Student: What are the two sequences?

Tutor: The target is excinuclease ABC subunit C from Actinomycetes, possibly just one domain: MAHVYILHCADGSYYVGSTRQLERRIAEHASGEGAKYTSSRLPIELVFAQEYERVDEAYAREKQIQGWSRRKREALIRGEYEGLPGMSARGAKPREEGG

The starting design is a 94-residue minibinder: MRLRIEVSFESFRTKKGRRIFLAILRIEDERGVEEYRILVYRPAKSKSKKLSALVIYGVRLKGGPHMRSFRAEVESIEEALEVAFRRFLERRRQ

Predicted structure:
């Protein structure tokens, strides 16, 4: 079991990670021992977490989300999955956009 | 209202030796079970004797279950539990 999570940092940015021990990892971030990125942007807030059965699944999702725009990450945080890559069971996009 | 409340306490150290307390507040009522995972620690570089509490709990959104958190400045783990319970009561009113 593993989690993918998103932290909202004090400067308004987001940090995406994955872990096998969510509470321990979040405590490391919150106390300034997590990552260089988050330790310079305290306080942090947990705004998304999702459980995966396998570590490699969580890692793949982490990398996918890290490649997303801020708009897509915010949609994920709000639970608005329609139009997000790999989240819809349908193949069609909700809007016809060229890029 | 009838609640069943269970609380467990544990602690661990971070890699740099910082002690983190973890309280797990489990509350059951007619709507189901909710868990509040409460991390209590001394904030880095704080001159205050107060502690920080980071309260983590689940919410349901259209996309499925999610986790949220909030911070509070507390004087004790007991106060952190009180803060988390207050959030539970507020959410039950919505």

Every structure here, and every verdict on whether binding rises, falls or holds, is computed rather than measured.

Student: Where does the binder sit?

Tutor: Its strands cover a target helix running from Leu22 to Ser31, and its fifth strand pairs with the target strand around Leu46. Its loops reach the target's Glu33 and Gly79. Each round alters the incumbent, the best design so far.

Student: Does the Phe12His and Arg71Trp variant lose affinity?

Tutor: Yes, the predicted loss is large. In the first strand, Phe12 rests against the target's Arg24 and Ala27, whereas the smaller, more polar histidine finds no lasting contact. Position 71, in the fifth strand, touches the target's Pro43 either way. That points toward Phe12His, though neither substitution is tested alone.

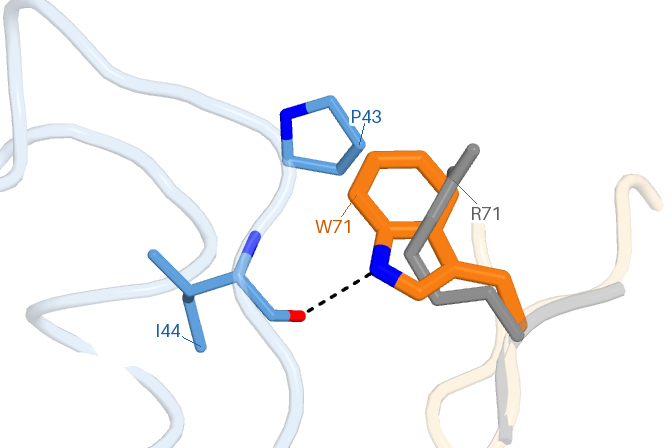
Arg71Trp near Pro43 and Ile44, with the old side chain gray, the new one orange and target residues blue. The close-ups each come from a single predicted structure, whose polar contacts are dashed; some don't hold up in repeat predictions, and the text doesn't count them.

Student: Is the variant with His66Arg and Ser69Arg, both in the fifth strand, a poorer binder?

Tutor: Yes, far poorer by prediction. His66 lies against the target's Phe48 and Tyr81, and Ser69 hydrogen-bonds to the backbone of its Leu46. Two long arginines may crowd this seam, but the variant cannot be placed reliably enough to tell.

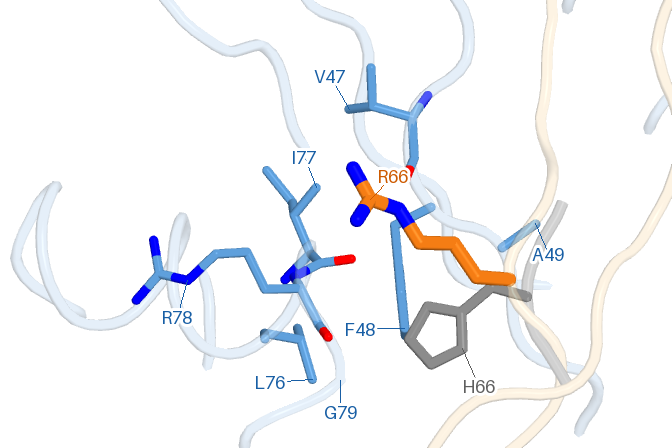
His66Arg overlaid on the incumbent's pose, near target Phe48 and Leu76.

Student: With Arg18Phe and Lys62Glu, will it bind worse?

Tutor: Yes, it is expected to. Phenylalanine keeps the second strand touching the target's Ser31 but cannot replace arginine's salt bridge to Glu33. Loop position 62 only grazes the target with either residue. The lost bridge or the drop in positive charge could be responsible.

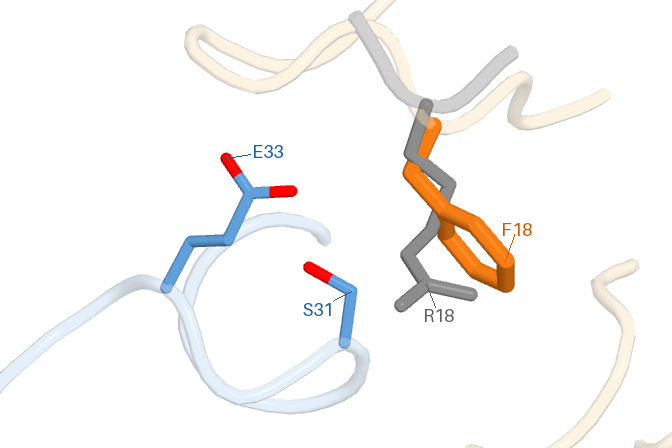
Arg18Phe beside target Ser31 and Glu33.

Student: Good or bad for binding: Ile20Phe with Arg68Lys?

Tutor: Neither, the prediction says. In the second strand, the larger ring extends contact from the target's Ala27 to Ala30 and Ser31. In the fifth, lysine loses arginine's hydrogen bonds to the target backbone at Val47 and Ile77, and the Arg18 salt bridge also goes. Gains and losses may cancel, and the starting design stays.

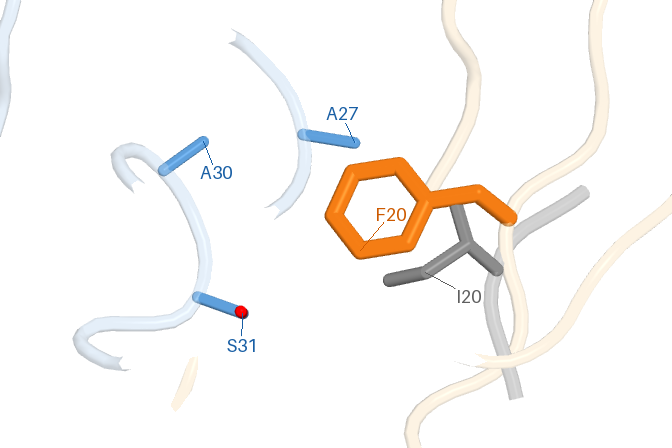
Ile20Phe against target Ala27, Ala30 and Ser31.

Student: Imagine changing only Ala44Pro. How would affinity compare?

Tutor: It is predicted to be higher, so this becomes the incumbent. Alanine in this loop merely brushes the target's Ser31, while proline settles against Ser31 and Leu42. Its ring may both fill space and stiffen the loop. Elsewhere, the binder's Lys15 gains a backbone hydrogen bond to the target's Glu33, and His66 loses one to the target's Leu76.

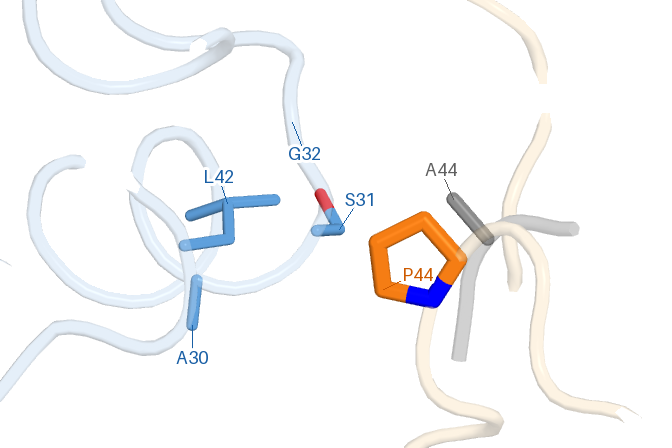
Ala44Pro near target Ser31 and Leu42.

Student: Does His66Gln cost affinity?

Tutor: No, modelled affinity is preserved. Glutamine still lies against the target's Phe48 but lacks the hydrogen bond histidine now makes to Tyr81, so that bond seems dispensable.

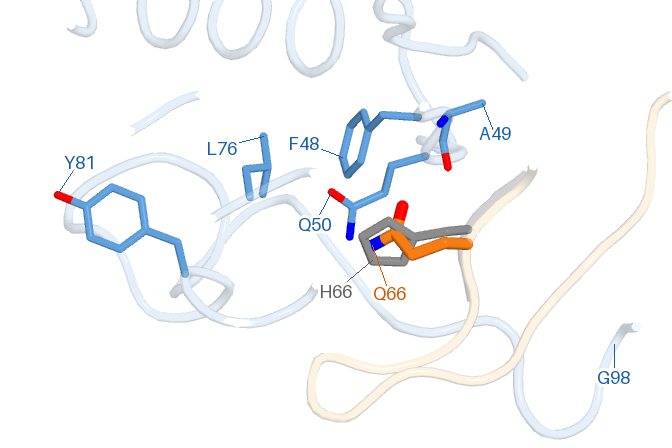
His66Gln near target Phe48 and Tyr81.

Student: Is Lys15Phe a poorer binder than the incumbent?

Tutor: No, it is predicted to be equivalent. This loop position bonds to the target's Glu33 through its backbone, which phenylalanine does equally well.

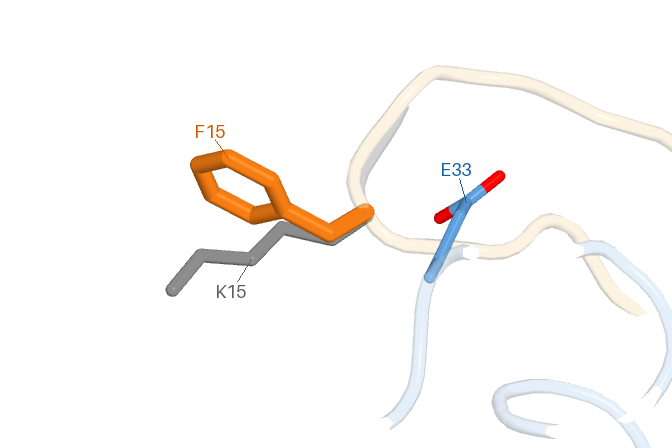
Lys15Phe beside target Glu33.

Student: Will Lys15Pro with Met67Lys bind worse?

Tutor: No, better by prediction, and both are carried forward. Proline, lacking a backbone NH, gives up the bond to the target's Glu33 and leans on Glu28. In the fifth strand, lysine keeps methionine's backbone pairing with the target's Ala49 and trades packing there for contact and a hydrogen bond with His3. The binder's Leu54 also reaches the target's Ile26, and its Gly63 bonds to Gln50. Loop stiffening or the new polar contacts could help, but the credit cannot be divided.

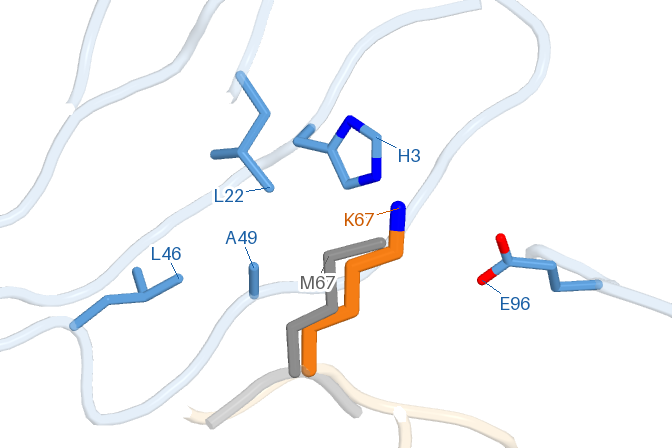
Met67Lys near target His3 and Ala49.

Student: Is Arg37Lys good or bad?

Tutor: Neither, as modelled. Both side chains reach from the third strand to form a salt bridge with the target's Glu23, so either positive group appears to serve.

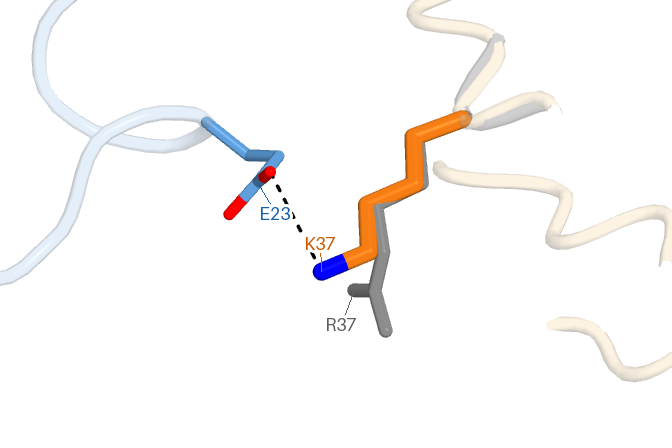
Arg37Lys facing target Glu23.

Student: Suppose the only difference is Arg68Ala. How does affinity compare?

Tutor: It is predicted to be much lower. Alanine cannot make arginine's hydrogen bond to the target's Ile77 backbone, and the binder's Leu54, Leu61 and Lys67 lose contacts too. Lysine also lacked that bond without an overall penalty, albeit alongside Ile20Phe, so length or positive charge may matter more than the bond itself.

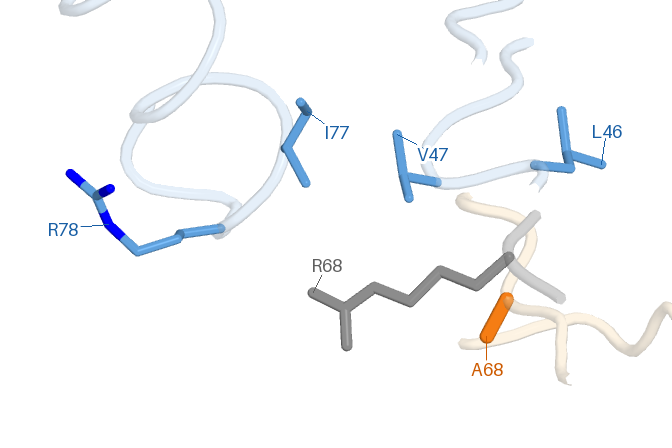
Arg68Ala near target Leu46 and Ile77.

Student: Does Lys16Arg lose affinity?

Tutor: No, computed affinity holds. Both long, positive residues lie along the target's Glu33 and bond to it through the loop's backbone.

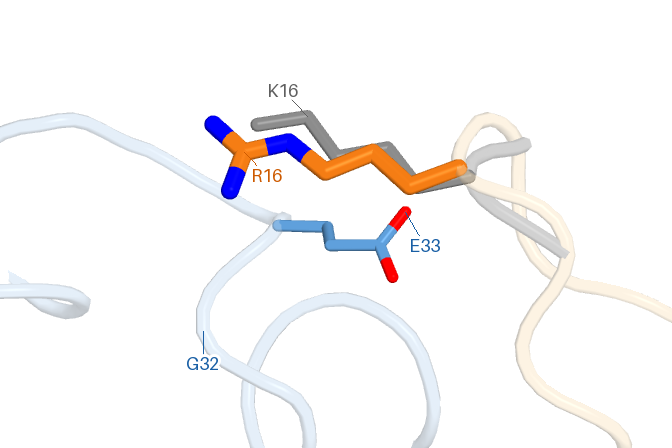
Lys16Arg beside target Gly32 and Glu33.

Student: Does Phe70Met make a poorer binder?

Tutor: No, an equivalent one by prediction. This fifth-strand position goes from skimming the target's Glu45 to making a backbone hydrogen bond with it. Other contacts come and go, with no evident net benefit.

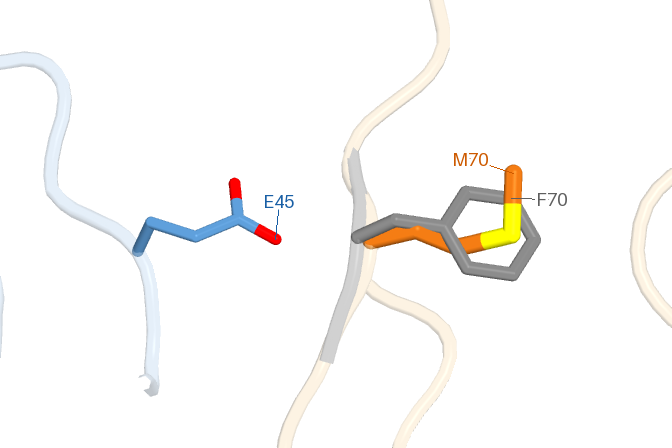
Phe70Met beside target Glu45.

Student: Is Pro44Val going to bind worse?

Tutor: Yes, far worse in the prediction. Proline sits against the target's Ser31, while the valine variant has no dependable placement. Since alanine was workable here, losing the ring cannot be the whole story. Perhaps valine's branched side chain suits this loop poorly.

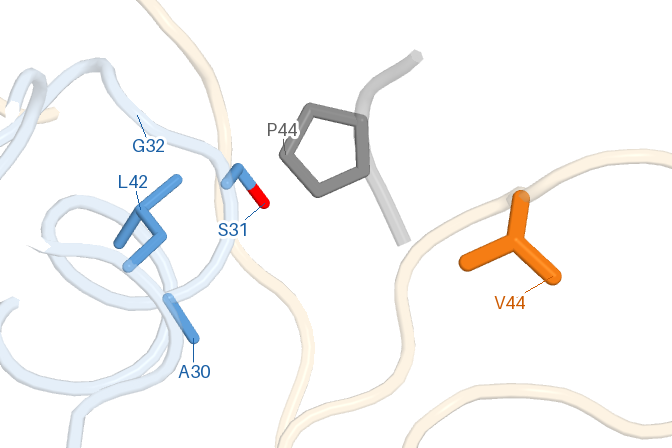
Pro44Val overlaid on the incumbent's pose, near target Ser31 and Leu42.

Student: Good or bad: Phe12Glu with Leu61Phe?

Tutor: Bad for predicted binding. Glutamate forms a salt bridge with the target's Arg24 but surrenders the ring's packing on Arg24 and Ala27. In the loop, Phe61 adds the target's Arg78 to leucine's contact with Gly79. Both variants lacking Phe12 fare poorly, which suggests its nonpolar surface matters, though each carries a second substitution.

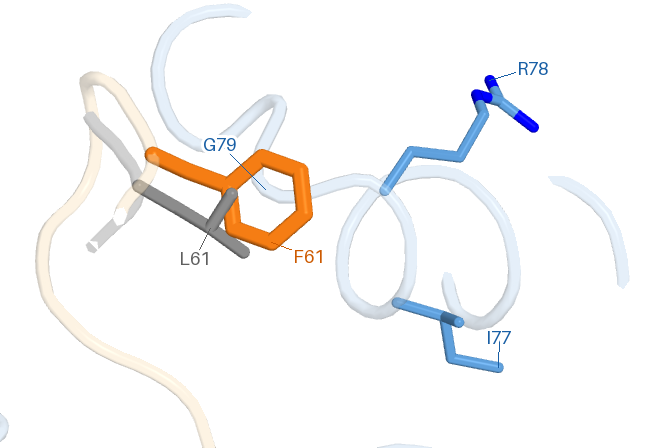
Leu61Phe near target Arg78 and Gly79.

Student: Picture the incumbent with Tyr41Phe and Pro65Glu. How does it compare?

Tutor: Expected affinity is roughly unchanged. Either ring at third-strand position 41 covers the target's Ala30, so the hydroxyl seems unnecessary. Position 65, in the fifth strand, has only glancing contact before and after.

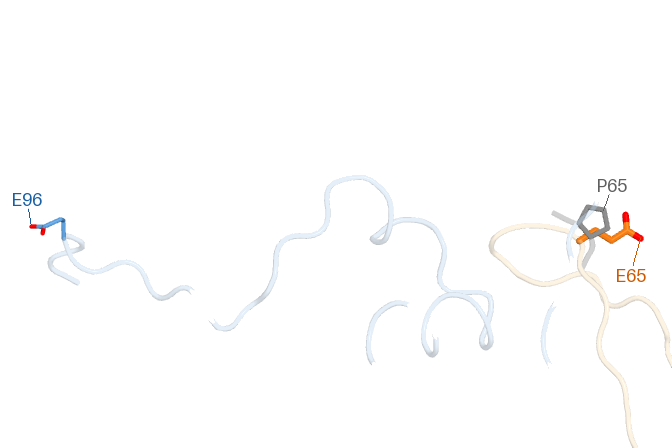
Pro65Glu near target Glu96.

Student: Does Arg37Lys with Gly64Arg lose affinity?

Tutor: No, it is predicted to hold. Lys37 again keeps the bridge to the target's Glu23. In the loop, where glycine made no lasting contact, Arg64 reaches the target's Tyr81 and bonds to its Met87 backbone. The binder's Gly63 loses its bond to the target's Gln50, possibly offsetting that.

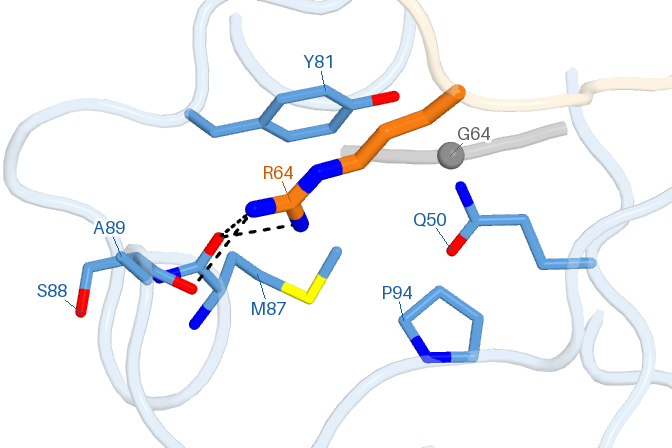
Gly64Arg near target Tyr81 and Met87.

Student: Is Glu35Gln a poorer binder?

Tutor: No, it is modelled as equivalent. Neither residue at this third-strand position steadily touches the target, which probably explains why removing the charge does so little.

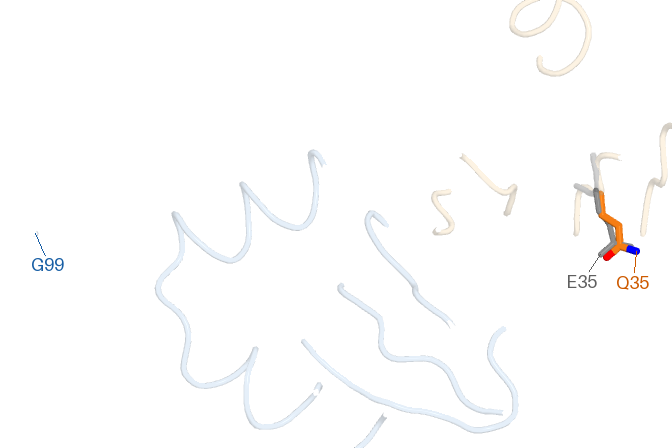
Glu35Gln with target Gly99.

Student: Which design is best overall?

Tutor: The one carrying Lys15Pro, Ala44Pro and Met67Lys. It is predicted to bind far better than the start, with a confidently modelled interface: MRLRIEVSFESFRTPKGRRIFLAILRIEDERGVEEYRILVYRPPKSKSKKLSALVIYGVRLKGGPHKRSFRAEVESIEEALEVAFRRFLERRRQ

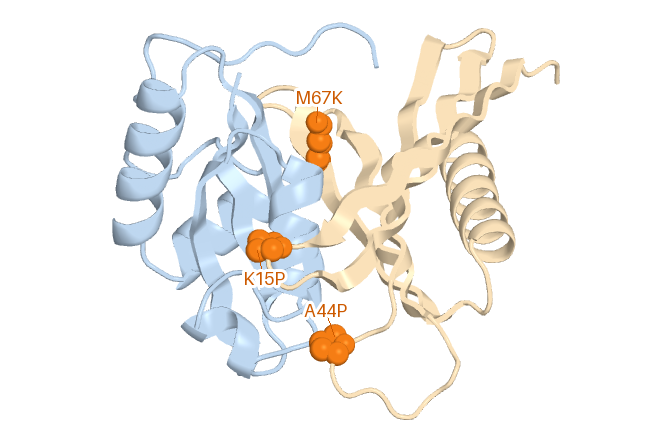
The final complex, with the target pale blue, the binder pale orange and side chains changed from the start as orange spheres.

Student: So what does this target want from a binder?

Tutor: The predictions favor nonpolar cover for its helix, from the binder's Phe12, Ile20, Leu39, Leu54 and a ring at 41, with Pro44 against the target's Ser31. They favor pairing with its strand through Lys67 and Ser69, and a long, positive side chain at 68. Lys67 and Pro15 are supported only as a pair. Arginine or lysine suits 37 and 16, facing the target's Glu23 and Glu33, and histidine or glutamine suits 66.

They argue against alanine at 68, valine at 44 and arginines at 66 and 69 together. Less certainly, they disfavor polar residues at 12, and Arg18Phe combined with Lys62Glu. Extra contacts at 64 or 70 bring no predicted gain.